# Mutating a nanobody against a cupin domain

A single tryptophan sits on a β-strand in this site, among histidines, a phenylalanine and several acidic residues. It belongs to the target, a cupin type-2 domain-containing protein, and the binder is a 125-residue nanobody. All structures and binding effects described here are computed, and none has been measured.

Target sequence: MEYEVVDTDSVAEIEMAGIDQFPAGHKQLTAALGLDETHVNVWRYESGDSTAFHAHREQEEVFYVLEGEFEVTLGDPEDPETRRIGPGSAYAAGPEVGHGHEYLGDDEGLVLAIGAPPVDDTFRDPETL

Starting nanobody: QVQLVESGGGSVQAGGSLRLSCAASGTTSPLNTLGWFRQAPGKEREGVAALNRSWDIQYYADSVKGRFTVSLDNAKNTVYLQMNSLKPEDTALYYCAAREGSGFETFWEKEYDYWGQGTQVTVSA

The predicted pose of the binder on its target:
Amino acid sequence: MEYEVVDTDSVAEIEMAGIDQFPAGHKQLTAALGLDETHVNVWRYESGDSTAFHAHREQEEVFYVLEGEFEVTLGDPEDPETRRIGPGSAYAAGPEVGHGHEYLGDDEGLVLAIGAPPVDDTFRDPETL
Amino acid sequence: QVQLVESGGGSVQAGGSLRLSCAASGTTSPLNTLGWFRQAPGKEREGVAALNRSWDIQYYADSVKGRFTVSLDNAKNTVYLQMNSLKPEDTALYYCAAREGSGFETFWEKEYDYWGQGTQVTVSA
């Protein structure tokens, strides 16, 4: 694509079901903007929702909190670091770094997620993460 | 050589139901996500529903929420799309698709490795 502009209010949300403590839905800006070099999503969270702890083999990810308070878990699953962050804060995880975050509110949380390179290399192994 | 074989398409009156099936064969590694896309005349292809095995998560386009259900029969390596309360707007060519990656993004069609030929669904008023 050469360029694209989108209002996120005009992007259809993808609903998620089947497992507790996962995001309620997301908007795929990757597809809406026609991106080739990055993945970009806006994730929506309700009470009790989280992005489960995971890592990527090659992808670097950045998360920017748009709304709500979150607890971030980073690093070694046997001895992780945790931090609380709110709107205007960001965190990043490089390749093979375990990471996840939990929405701490009872209304609505929103997180912008950006990943590059645009590879599908997520892994989770509770015994090793 | 992975093959996706679709069945269950056809014509139905508005308010009716159809069940699409997609049998996957020829896999040498697990397919993480199996799902459904559709393309209406004059429109871009869009994601409809998908099931992510690794996370046991189902994804639905907002336009089909509460009407369509995706499910998997692991023994047959077959994904289904149960389509209820069909509307004329659901008329489209429906494609089965699958990908090996384990990421959370399920409707970005560029990440899907394998595609069926499509099956037509026509919903008359």

Numbering is sequential along each chain rather than following an antibody scheme. The nanobody's CDR2 and adjoining framework run along target residues E13 to A17, while CDR3 reaches that tryptophan, W43, and the surface around H39 and D120. Each step mutates the running best and is compared with it.

## Step 1: W108Y

Replacing CDR3's W108 with tyrosine is expected to help. The tryptophan rests against target T30, A31, H39 and P118. Tyrosine keeps T30 and H39, reaches Q28, and hydrogen-bonds to T30 and N41. A smaller ring with a hydroxyl probably suits this partly polar patch. W108Y is carried forward.

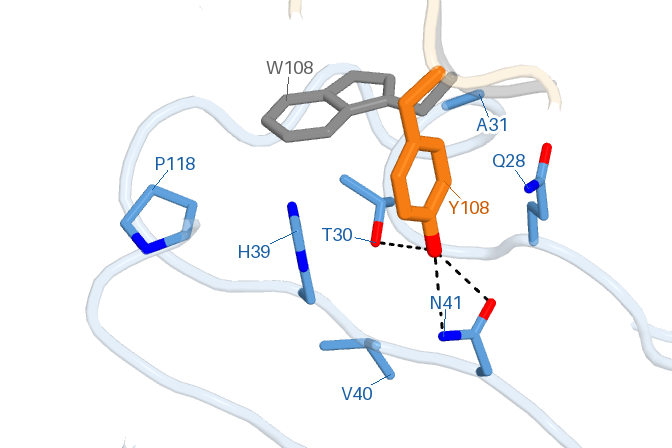
W108Y near target T30, H39 and N41, with the old side chain gray, the new one orange and target residues blue. Here and below, any dashes link polar atoms that lie close in one sampled model; only those that persist from model to model count as bonds in the text.

## Step 2: G103K

With G103K in CDR3, computed binding goes down sharply. The glycine's backbone hydrogen-bonds to target D120, whereas the lysine variant cannot be placed reliably. Despite the nearby acid, the loop may lack room for a long side chain or need glycine's flexibility.

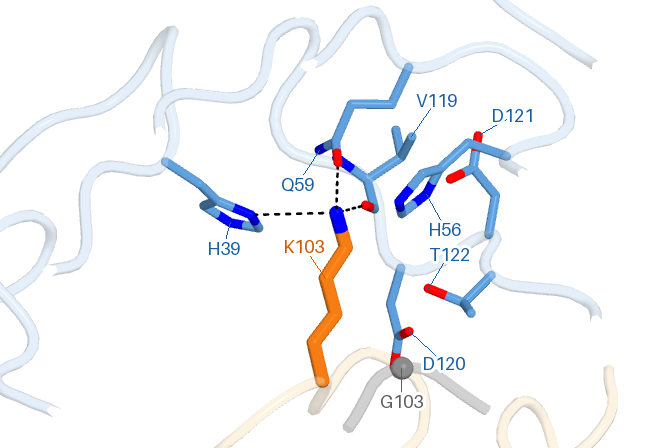
G103K beside target V119, D120 and T122.

## Step 3: F104S

F104S makes the nanobody far less likely to bind, by the model. This CDR3 ring nestles among target F22, W43, T51 and H54, and with serine no dependable complex emerges. A small polar group presumably leaves that aromatic pocket unfilled.

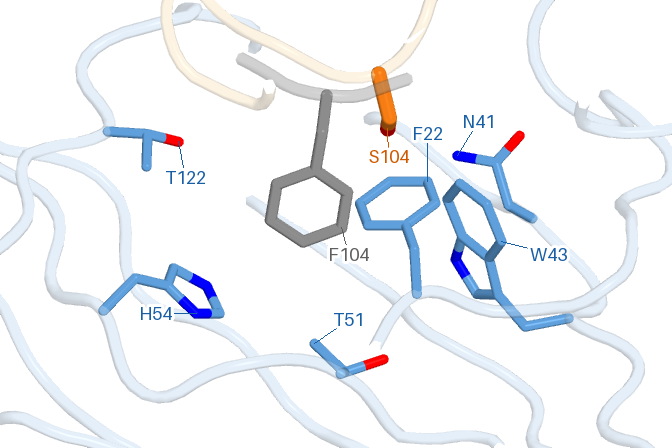
F104S among target F22, W43 and H54.

## Step 4: T106R

The CDR3 mutation T106R is expected to hurt badly. Threonine's backbone hydrogen-bonds to target Q28, and the arginine variant has no clear binding position. Arginine may be too long for a place where the loop lies so close to the target.

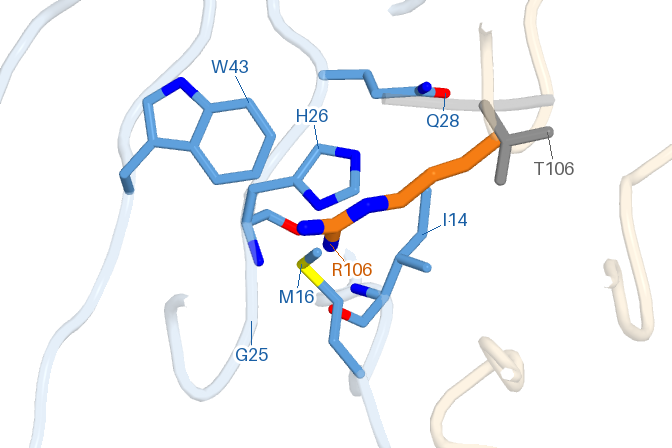
T106R near target H26, Q28 and W43, with the variant laid onto the earlier design's pose.

## Step 5: R99S and Y108W

When R99S and Y108W are combined in CDR3, computed binding goes down. Serine hardly reaches target D120, with which arginine forms a salt bridge. Tryptophan lies against target T30, A31 and H39 without tyrosine's hydrogen bonds. Either loss could matter, though step 1 already favors tyrosine, and new bonds from neighboring residues to target Q28 and T30 apparently do not compensate.

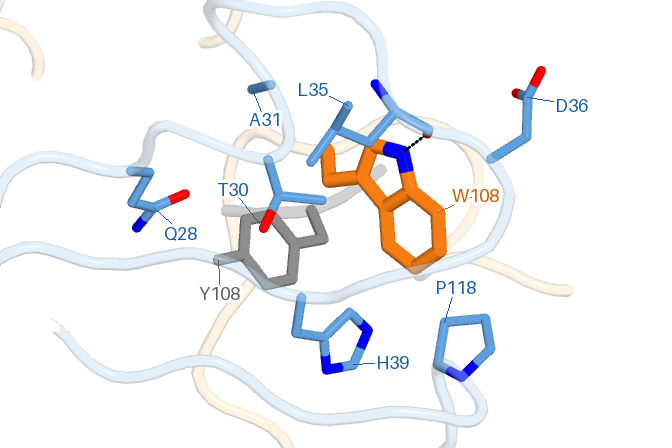
Y108W beside target T30, A31 and H39.

## Step 6: F107I

By the model, F107I leaves the nanobody much less likely to bind. The CDR3 phenylalanine leans on target I14, while the isoleucine variant finds no convincing fit. Greasiness alone seems insufficient, and the flat ring's shape may matter.

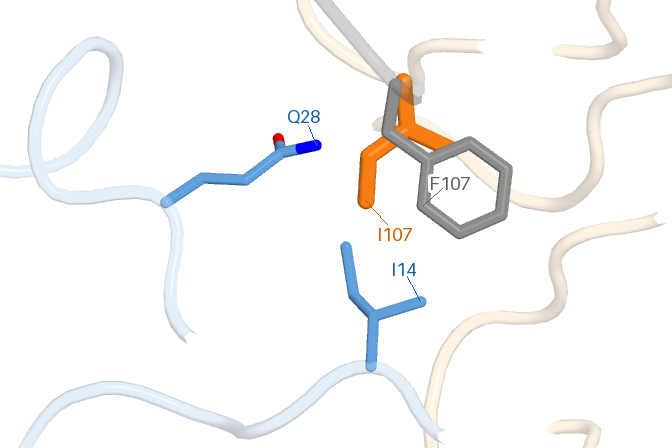
F107I next to target I14 and Q28.

## Step 7: Y59F

Computed binding goes up with Y59F in CDR2. Both rings sit against target I14, M16 and H26, a largely nonpolar surface where a hydroxyl may have little to offer. Elsewhere, binder I57 reaches target I19, and CDR3 gains hydrogen bonds to target Q28 and T30 while losing those to D120 and T122. Y59F joins the running best.

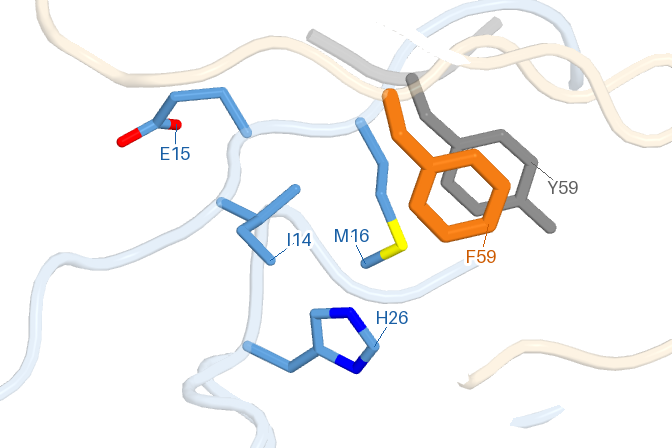
Y59F against target I14, M16 and H26.

## Step 8: E105L

E105L, in CDR3, is expected to hurt considerably. Glutamate hydrogen-bonds to target T30 and N41 and lies against T30 and H39. Leucine keeps only the H39 contact, and binder T106 also loses a bond to target Q28. The likely cost is leaving polar target groups without a partner.

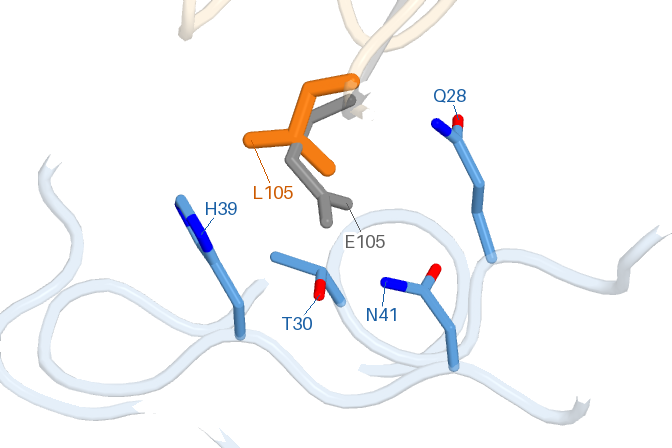
E105L among target T30, H39 and N41.

## Step 9: D56E and F107Y

Pairing D56E in CDR2 with F107Y in CDR3 sends computed binding far down. The aspartate only grazes target A17, G18 and I19; glutamate settles against I19, which binder I57 no longer contacts. Tyrosine preserves phenylalanine's contact with target I14 and its backbone bond to Q28. These modest shifts do not explain the drop, and neither mutation can be singled out.

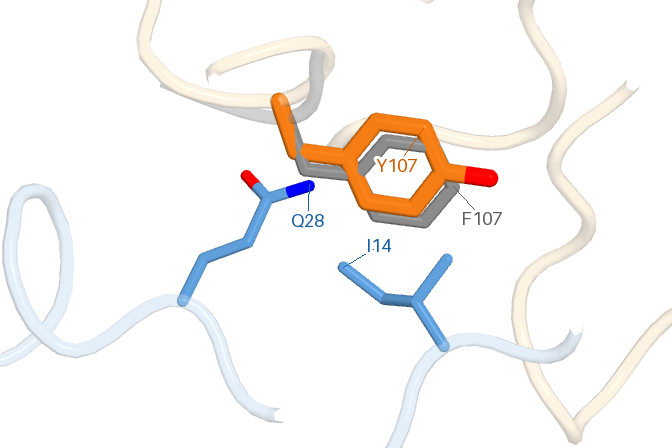
F107Y next to target I14 and Q28.

## Step 10: F59W

The nanobody is far less likely to bind with F59W, according to the model. Tryptophan keeps target I14 and M16 but loses H26. Binder I57 leaves target M16, and CDR3 trades bonds to target Q28 and T30 for bonds to D120 and T122. The double ring may be too bulky for a place that suits phenylalanine.

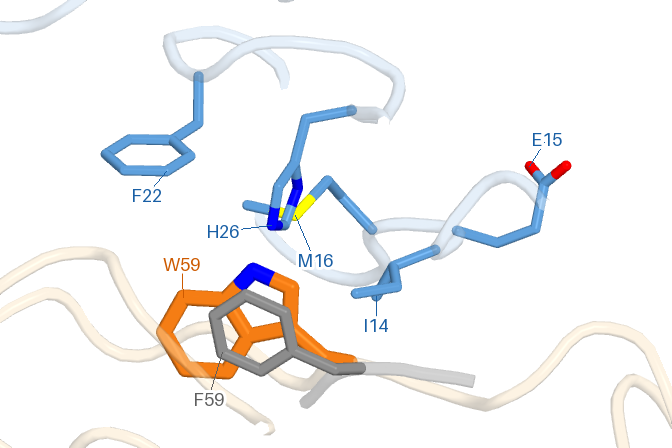
F59W against target I14, M16 and H26.

## Step 11: D56H and F107L

Together, D56H and F107L are expected to hurt severely. The model cannot settle on a complex, so nothing trustworthy replaces D56's faint contacts or F107's contacts with target I14 and Q28. Losing the ring at 107 echoes step 6, but the histidine may also contribute.

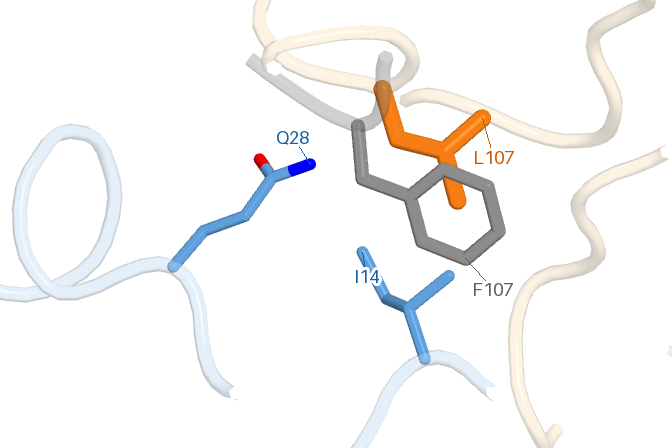
F107L next to target I14 and Q28.

## Step 12: W55F

With W55F in CDR2, computed binding goes down. Tryptophan lies against target R124, and phenylalanine touches both R124 and T122. Further off, CDR3 gains contacts with target D120, but binder F104 loses target F22 and Q28, and I57 loses I19. The larger ring may help seat the neighboring residues.

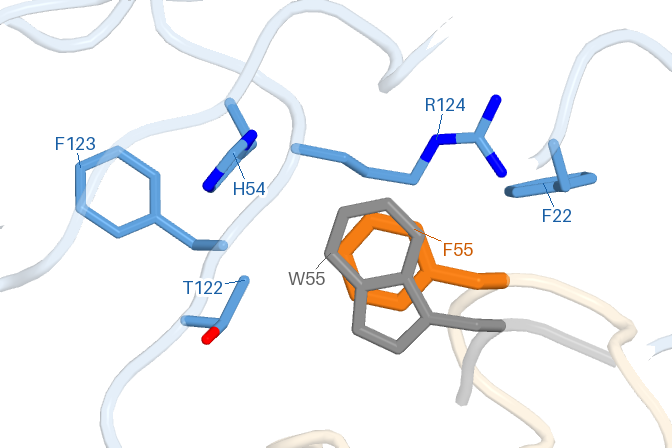
W55F near target F22, T122 and R124.

## Step 13: G101Y

The CDR3 mutation G101Y makes binding much less likely in the model. Glycine just brushes target D120, whereas tyrosine rests on V119. CDR3 gains hydrogen bonds, yet binder Q58 and Y60 lose their backbone pairing with target A17 and E15. Added bulk on one side may tilt the nanobody off the strand on the other.

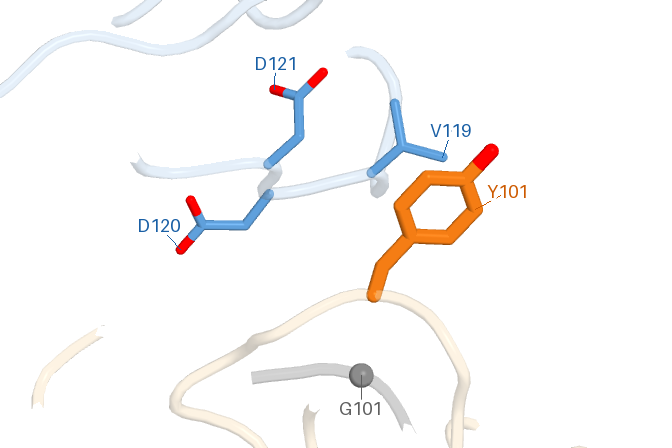
G101Y beside target V119 and D120.

## Step 14: S102R

Computed binding goes down steeply with S102R in CDR3. Arginine, like serine, scarcely meets target D120 and T122, so its charge earns no salt bridge. Meanwhile, binder I57 loses target M16, and F104 and E105 lose bonds to target Q28 and T30. The long side chain probably disturbs the loop's fit.

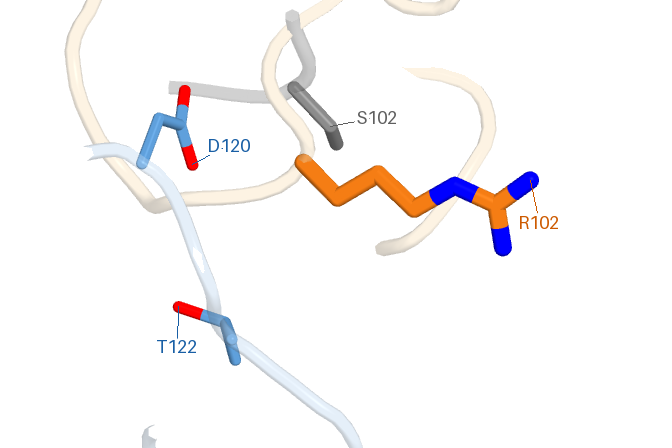
S102R near target D120 and T122.

## Step 15: Q58A and R99K

Q58A in CDR2 and R99K in CDR3 are jointly expected to help. Alanine retains glutamine's bond to target A17, which runs backbone to backbone, and lysine retains arginine's salt bridge to target D120. Binder W55 gains a hydrogen bond to target T122, and Y108 gains one to the backbone of target G34. The shorter side chains may allow a closer fit, but their separate effects are unknown. Both are carried forward.

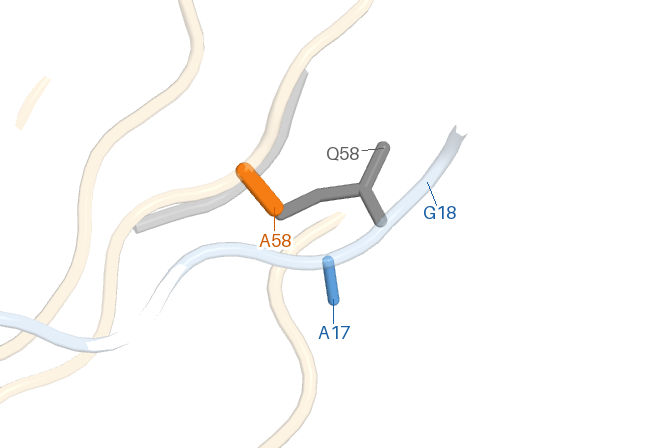
Q58A beside target A17 and G18.

## Step 16: E105K and F107I

The CDR3 pair E105K and F107I is expected to hurt greatly. No credible complex remains to compare with glutamate's bonds to target T30 and N41 or phenylalanine's contact with I14. Lysine cannot accept hydrogen bonds as glutamate does, but F107I alone has a similar outcome in step 6, so the charge reversal's own cost is unclear.

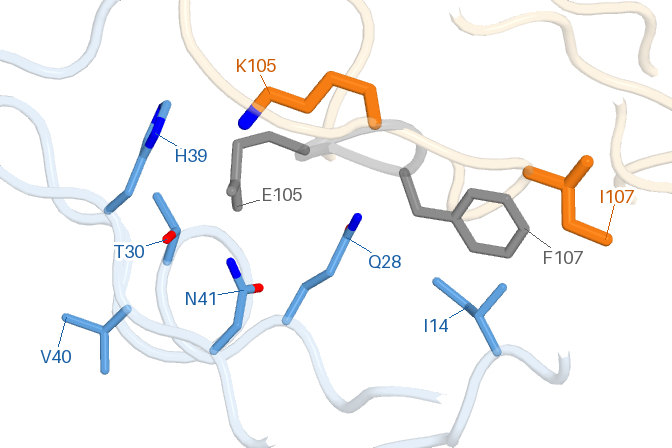
E105K and F107I near target I14, T30, H39 and N41.

## Step 17: F59Y and K110N

With F59Y in CDR2 and K110N in CDR3, the modelled nanobody is far less likely to bind. Tyrosine keeps target I14 and M16 but loses H26. Asparagine finds no lasting partner, whereas lysine forms a salt bridge with target D36. CDR2 also loses hydrogen bonds to target A17, T122 and R124. Step 7 favors phenylalanine and the lost bridge plausibly adds to the cost, but their shares cannot be separated.

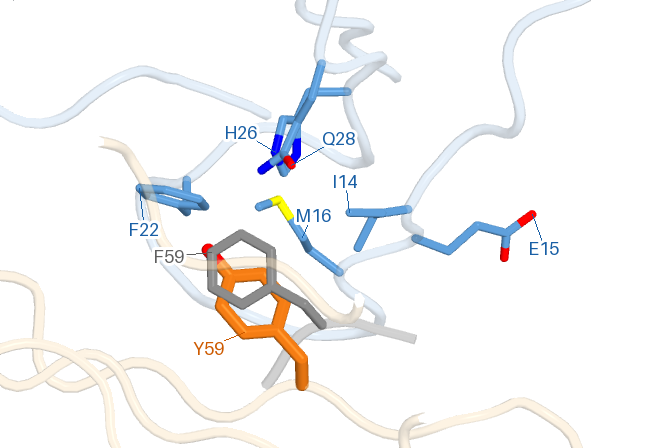
F59Y against target I14, M16 and H26.

## The resulting design

The overall best comes from step 15 and carries Q58A, Y59F, R99K and W108Y. Its interface is confidently modelled, and its predicted binding is far better than that of the starting nanobody.

Final nanobody: QVQLVESGGGSVQAGGSLRLSCAASGTTSPLNTLGWFRQAPGKEREGVAALNRSWDIAFYADSVKGRFTVSLDNAKNTVYLQMNSLKPEDTALYYCAAKEGSGFETFYEKEYDYWGQGTQVTVSA

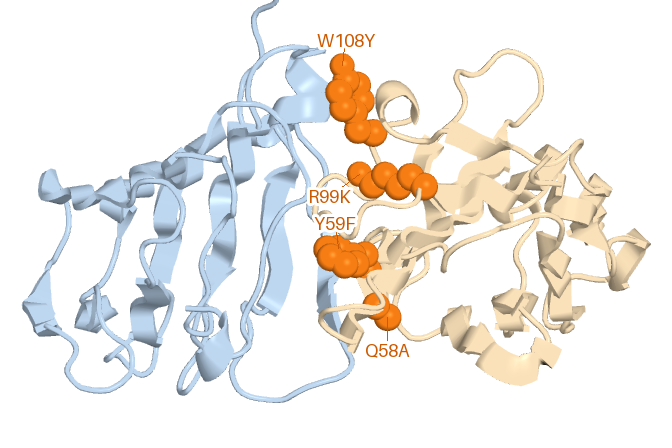
The whole final complex, with the target pale blue, the binder pale orange and side chains that differ from the start as orange spheres.

## What this target wants

The predictions favor aromatic side chains of particular sizes: phenylalanine at binder position 104 against target F22 and W43, at 107 against I14, and at 59 against I14, M16 and H26. Tryptophan is preferred at 55, beside target R124, and tyrosine at 108, where it can both pack near target T30 and form hydrogen bonds.

Among polar contacts, they favor binder E105 facing target T30 and N41, and backbone pairing of binder 58 and 60 with target A17 and E15. Positive residues at binder 99 and 110, opposite target D120 and D36, also look worth keeping, although that evidence comes only from paired mutations.

The predictions argue against bulky side chains at binder 101, 102, 103 and 106, against removing the rings at 104 and 107, and against a nonpolar residue at 105. New contacts near target D120 are no sure gain, since they often accompany losses along target E15 to I19 or at Q28.